The surface that this nanobody covers on holo-[acyl-carrier-protein] synthase from Thermoprotei is built from helices, a short stretch of strand and adjoining loops. Hydrophobic side chains lie among charged ones on the helices, while the loops present an isoleucine, a tryptophan and a proline.

Target sequence: MGGRLILGVGVDIESVSRLRNIRASVRERMINRILTDKEKAYCLGRVDPYPCIVARFCVKEAFVKALGIKDSWSIPFRDVEVLGRPPTLSARGKAKEILDKLGAKKIHISLSHTSDYAVAMVIIEG

Starting nanobody: QVQLQESGGGLVQAGGSLRLSCTYSGQTSLIRDLGWFRQAPGKERETVATISARSGSIQYADAVKGRFTISRDNAKDTVYLEMNSLKPEDTAVYYCASRNPLGSDPDDINWGQGTQVTVSS

In silico complex, binder last:
């Protein structure tokens, strides 16, 4: 009948201190560009929000890497949303269009962080 | 806001090598990604190689994997493209580009003017 295919794999790691140590106005603009309103509400509700925020950034970077180089510079971060426990990825807008064209059926993510670093992996299955 | 200047293009025979350089200036601390793109006459601009300014993570187009190497020298604010085993199909204008961390769509890309690479058979 048909087999499952891995359409792409992406991984990203980032220092949390990069977000902590920039000017507050630059940080706020970056957060607003990276996170959806729901993600922002979730992360900012934590005592230390920055590992949460950087982990979501890592998932979104890993996701665009998994799509391959052709599409990676055309997808807004806010087209990808990471919510839930365990976290899952949903896509809208341009991200969803590209996934549909690829025939993607399932997206697996995993993320982890310390106070200092976040890492995420994304696998796109067709 | 970020200015990019390419150099190193030229004429080379098939099988040869070239090294492209791209010096960037301006608000360089905000650069998210850097990349090389190319456009052959009558074709769409295509991505060749990208490098994350934050993590150093690299991606290559399938057509250039194993032949081209992107690298970055932070001390010189320069990104390079080492092109080996060149083919006539690699003939194009090569562009350097940057993407800033505040933008997530195509309008937030800064482009250089381009440098011509011609590979003769």

Residues are numbered sequentially along each chain, without an antibody numbering scheme. Each candidate is made from, and compared with, the working design, meaning the best design up to that point. All structures and effects described here are predicted rather than measured, and real binding may differ.

## Candidate 1: R99->I

Binder R99, in CDR3, lies against target W73 and hydrogen-bonds to the backbone of target S72. Our model estimates that R99->I diminishes binding. The variant cannot be placed reliably on the target, so its contacts are unknown. A short, branched isoleucine offers neither the reach nor the hydrogen bonding of arginine, which may explain the loss. The starting design is retained.

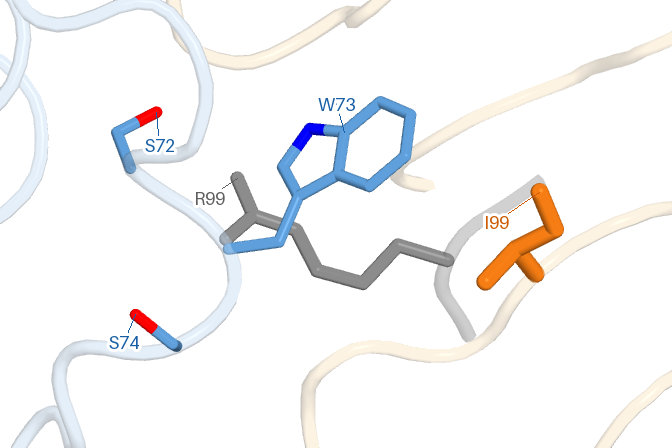
R99->I beside target S72, W73 and S74, with the old side chain in gray, the new one in orange and target residues in blue. Only one of the repeated predictions is pictured each time, with dashes for its possible hydrogen bonds; some don't hold up in repeat predictions, and the text doesn't count them.

## Candidate 2: P101->F

P101, further along the binder's CDR3, only grazes target M30. The P101->F variant's engagement with the target likely intensifies. The phenylalanine rests against target R18, M30 and F57, and binder P106 gains a contact with target S74. The ring probably covers nonpolar surface that proline is too small to reach. This candidate becomes the working design.

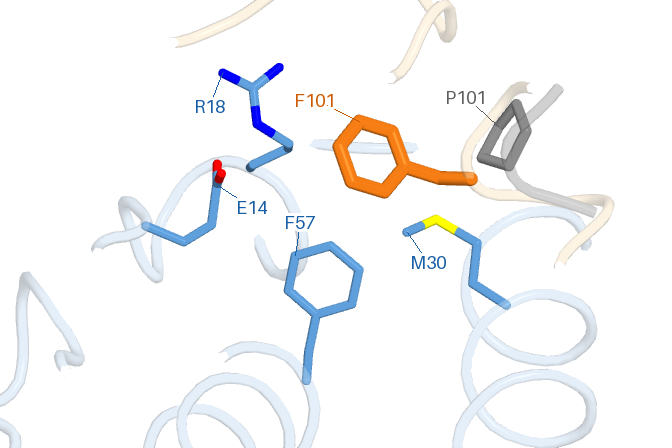
P101->F with target E14, R18, M30 and F57.

## Candidate 3: L102->F

The neighbouring CDR3 residue, L102, contacts target V26 and M30, and its backbone hydrogen-bonds to target R33. The L102->F variant's predicted grip is about as tight as before. F102 keeps only the M30 contact, while binder S29, R32 and F101 gain contacts with target R18, F57 and E14, respectively. Gains and losses appear to cancel, and the working design keeps its leucine.

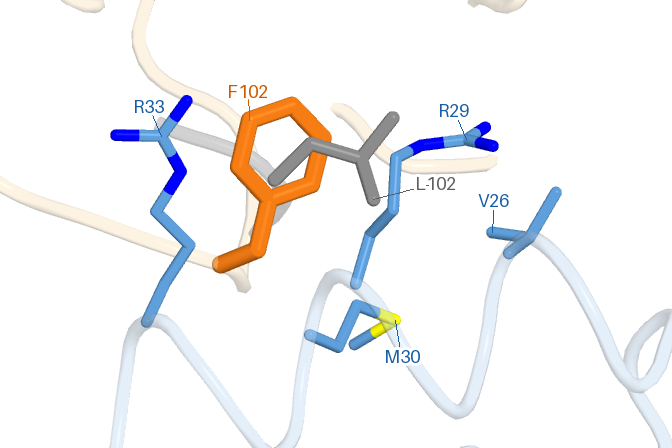
L102->F with target V26, R29, M30 and R33.

## Candidate 4: P106->L

Binder P106, in CDR3, sits against S74 in a target loop. By our model's estimate, P106->L weakens binding. The leucine meets target F77 instead, while binder S104 loses its own contact with that residue and binder D108 loses its salt bridge to target R33. Binder D33 also comes near the like charge of target E61. Proline restricts the backbone, so it may hold CDR3 in a shape that serves its neighbours. The mutation is dropped.

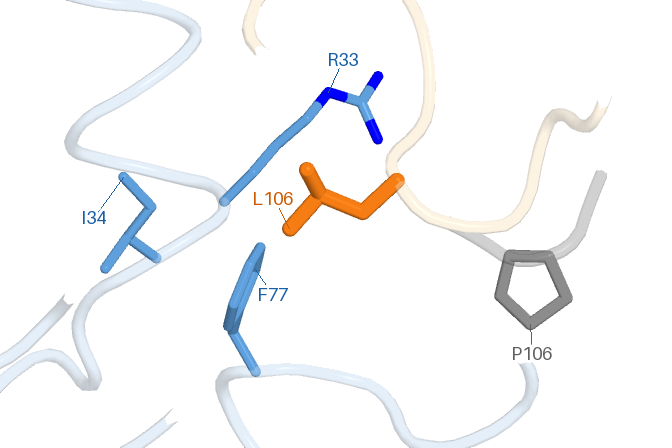
P106->L with target R33, I34 and F77, the old binder superimposed on the new pose.

## Candidate 5: S98->P

S98, at the base of the binder's CDR3, makes only marginal contact with target W73. With S98->P, engagement likely fades sharply. No dependable arrangement of the complex emerges, so contacts cannot explain the result. One possibility is that proline, which lacks a backbone amide hydrogen, distorts the start of the loop. Serine stays.

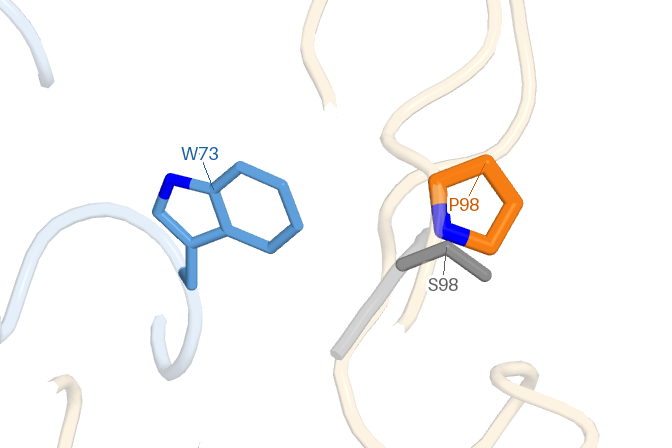
S98->P beside target W73.

## Candidate 6: Q59->T

In CDR2, binder Q59 leans on target I69. The Q59->T variant's grip is predicted to be looser than before. Threonine makes no persistent contact with the target, and binder T50 also loses touch with I69. The shorter side chain probably cannot span the gap to this target loop, and glutamine is kept.

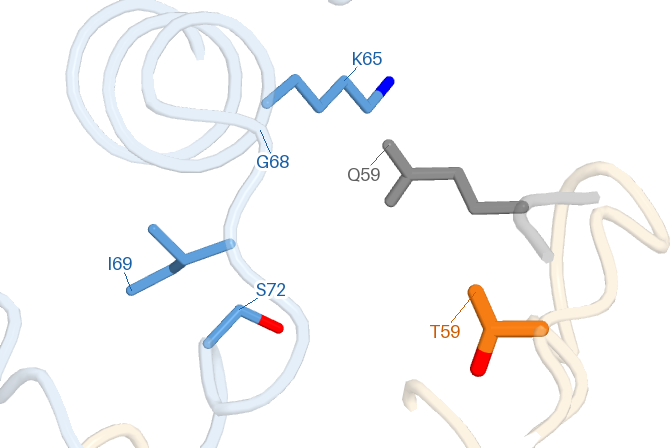
Q59->T with target K65, G68, I69 and S72.

## Candidate 7: D33->W

Binder D33, in CDR1, is another of the residues that touch target W73. Our model estimates that D33->W greatly diminishes binding. It finds no trustworthy placement for the variant. The bulky double ring may be hard to accommodate beside the target's own tryptophan, although there are no contacts to confirm this. The working design is unchanged.

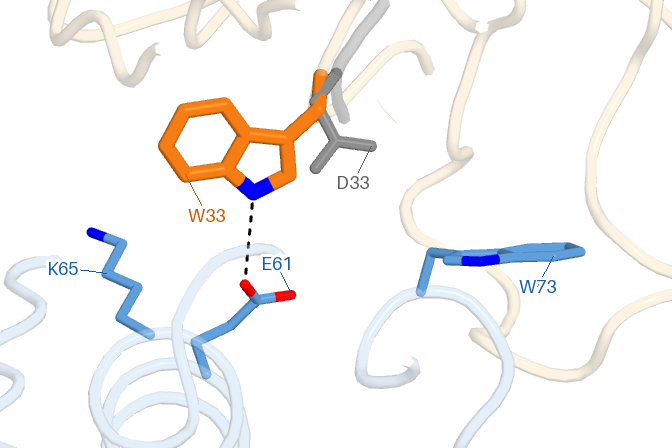
D33->W with target E61, K65 and W73.

## Candidate 8: D33->Y/P106->D

These mutations replace binder D33, which touches target W73, and binder P106, which touches target S74. The double variant's engagement likely falls steeply. Its position on the target is uncertain, and neither mutation can be blamed alone. Losing the proline is a plausible contributor, given the result with leucine there, so the effect of tyrosine is unresolved. The pair is not adopted.

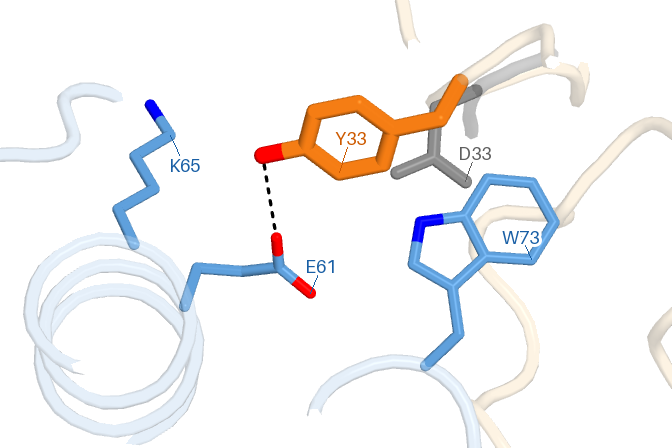
D33->Y with target E61, K65 and W73.

## Candidate 9: S104->A

In the working design, CDR3 residue S104 lies against target F77. The S104->A variant's modelled grip is tighter than before. Alanine contacts target R33, I34 and F77, and its backbone hydrogen-bonds to that of F77. Removing the hydroxyl probably lets the loop settle closer to this largely nonpolar spot.

Elsewhere, binder R99 gains a salt bridge to target E61, and framework residue T47 a hydrogen bond to the backbone of target I69. These gains seem to outweigh the approach of binder D33 to the like-charged E61 and the lost contacts of binder R32 with target F77 and binder T50 with target I69. S104->A joins P101->F in the working design.

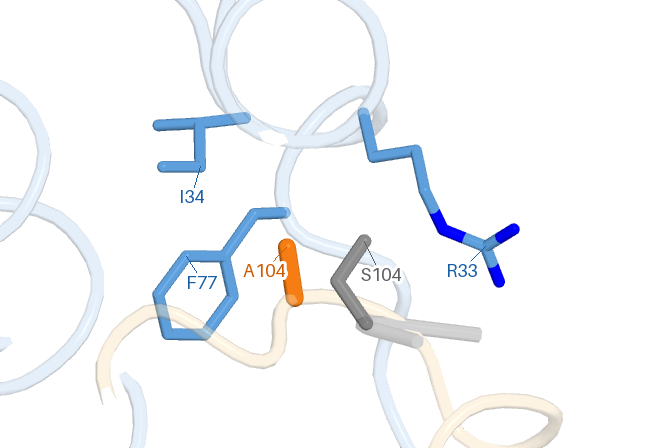
S104->A with target R33, I34 and F77.

## Candidate 10: P106->H

Binder P106 now lies along target S74, I75 and P76. Our model estimates a large loss of binding from P106->H. Histidine merely brushes target W73 and S74. Binder T47 loses its hydrogen bond, and binder F101 and A104 lose contact with target R18 and R33, respectively. New contacts from binder T50 and R54 do not compensate. The compact, rigid proline again appears to support the wider interface, and it is retained.

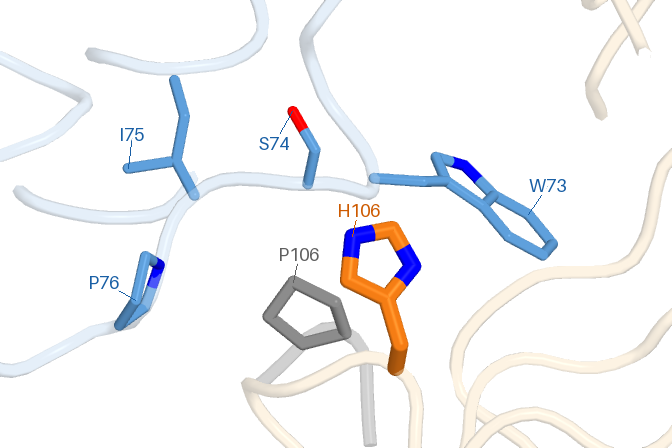
P106->H with target W73, S74, I75 and P76.

## Candidate 11: L102->F

The mutation of candidate 3 recurs with A104 in place, in a design where binder L102 contacts only target M30. In this setting, engagement with the target likely intensifies. F102 lies among target R18, L19, I34, V54 and F57, a mostly hydrophobic group well suited to an aromatic ring. Binder D105 also gains a salt bridge to target R33.

The two backgrounds differ only by S104->A, which suggests that alanine seats the loop where the ring can reach this pocket. A mutation that is neutral in one design can therefore be useful in a close relative. L102->F is carried forward.

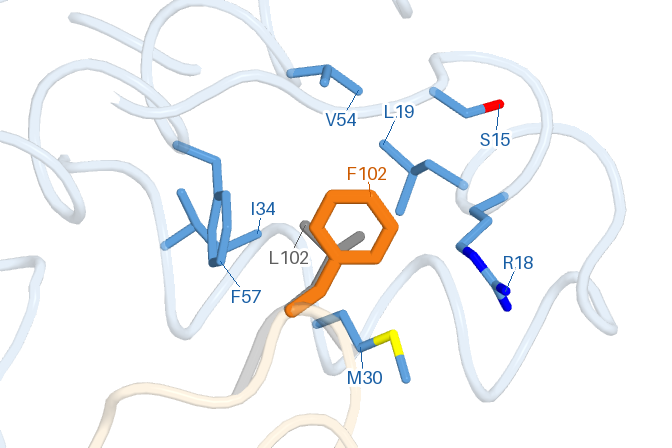
L102->F with target S15, R18, L19, M30, I34, V54 and F57.

## Candidate 12: R99->K/G103->A

In CDR3, R99 pairs with target E61 and rests on target W73, while G103 only skims target F57. The R99->K/G103->A variant's grip is expected to be tighter than before. Lysine keeps the W73 contact without the salt bridge, and alanine lightly touches target F57 and F77. Binder F101 now reaches target E14, and binder F102 reaches target I22. Replacing flexible glycine may steady the aromatic part of the loop, but the two mutations' contributions cannot be separated. Both enter the working design.

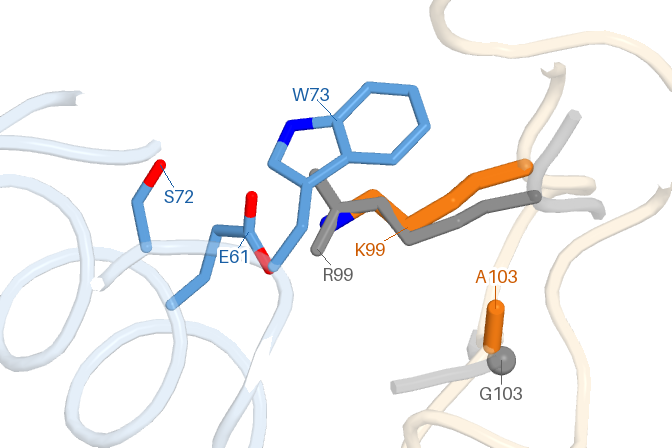
R99->K/G103->A with target E61, S72 and W73.

## Candidate 13: L30->R/D33->Y/K99->R/I109->V

Binder L30, in CDR1, has no lasting target contact. Binder D33, K99 and I109 all touch target W73, with D33 also near the negative charge of target E61. Our model estimates that the four mutations together boost binding.

Binder Y33 hydrogen-bonds to target E61 and K65, and the restored R99 again forms a salt bridge with E61, while binder R32 loses its own. Y33, R99 and V109 all contact target W73, and binder R30 finds no steady partner. Exchanging a repulsive carboxylate for a neutral, hydrogen-bonding ring is a reasonable explanation, although no variant isolates it. The result does suggest that tyrosine alone is not enough to account for candidate 8. All four mutations are kept.

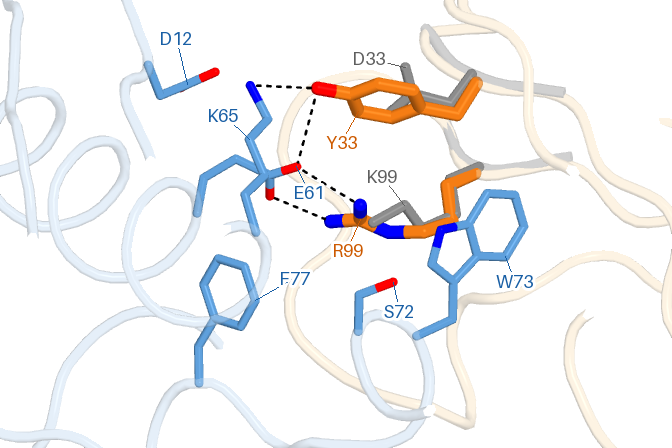
D33->Y/K99->R with target D12, E61, K65, S72, W73 and F77.

## Candidate 14: Y33->A/R54->F

Binder Y33 links target E61, K65 and W73. Binder R54, in CDR2, hydrogen-bonds to the backbone of target I13 and forms a salt bridge with target E14, despite lying near the positive target R18. The Y33->A/R54->F variant's engagement likely fades markedly.

Alanine retains only the W73 contact, and phenylalanine scarcely reaches I13 and R18. Binder R32 regains its salt bridge to target E61, but binder Q59 and F102 part from target I69 and I22. The loss of polar bonds at both mutated sites is the probable cause, in unknown proportions. Neither mutation is kept.

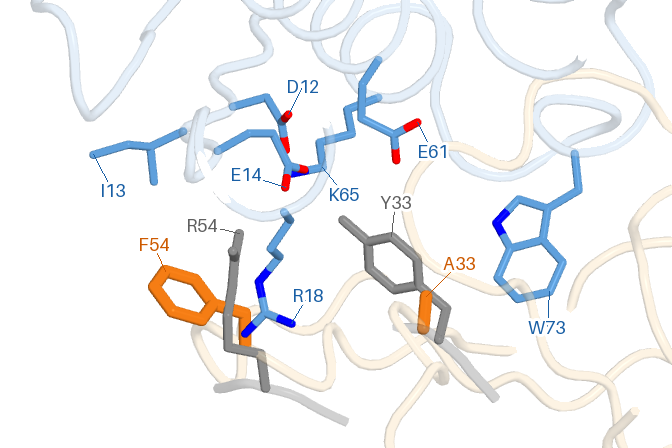
Y33->A/R54->F with target D12, I13, E14, R18, E61, K65 and W73.

## Candidate 15: A104->L

Binder A104 fits against target R33, I34 and F77 and shares a backbone hydrogen bond with F77. The A104->L variant's computed grip is far looser than before. Leucine touches target E61 and F77, but the hydrogen bond and the R33 and I34 contacts disappear. Binder F102 also loses target I22, and a renewed salt bridge between binder R32 and target E61 does not make up the difference. The larger side chain probably holds the two backbones apart, so alanine stays.

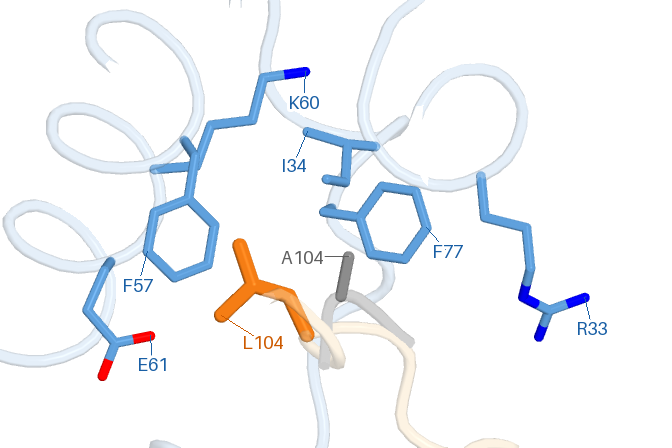
A104->L with target R33, I34, F57, K60, E61 and F77.

## The resulting design and the target's preferences

Candidate 13 is the best design overall and is predicted to bind far better than the starting nanobody. Its net mutations are L30->R/D33->Y/P101->F/L102->F/G103->A/S104->A/I109->V.

Final sequence: QVQLQESGGGLVQAGGSLRLSCTYSGQTSRIRYLGWFRQAPGKERETVATISARSGSIQYADAVKGRFTISRDNAKDTVYLEMNSLKPEDTAVYYCASRNFFAADPDDVNWGQGTQVTVSS

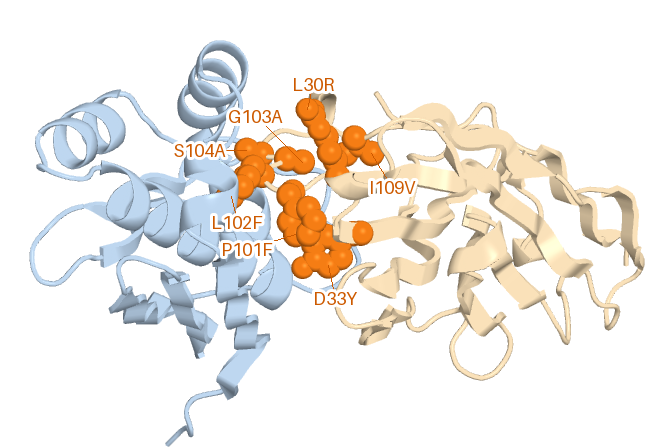
The whole final complex, with the target in pale blue, the binder in pale orange and the side chains that differ from the start as orange spheres.

The predictions favor a binder whose CDR3 combines large aromatic side chains with a closely fitting backbone. Phenylalanine at 101 covers target E14 and R18, and phenylalanine at 102 occupies the hydrophobic patch of target L19, I22, M30, I34 and F57. That second ring helps once position 104 is alanine, which is small enough to allow backbone pairing with target F77. Proline at 106 follows target S74 to P76, and aspartates at 105 and 108 pair with target R33.

Around target W73, the favored design places binder Y33, F37, T50, R99 and V109. Position 99 appears to suit a long, positively charged side chain, and tyrosine at 33 can bond to both target E61 and K65. In CDR2, arginine at 54 complements target E14 and the I13 backbone, while glutamine at 59 joins binder T47 and T50 on target I69. The individual value of binder R30, A103 and V109 is unknown, because each arrives with other mutations.

The predictions disfavor replacing the binder's P106, introducing proline at 98, putting a bulky residue at 104 or tryptophan at 33, using short branched side chains at 59 or 99, and removing the polar groups at 33 and 54 together.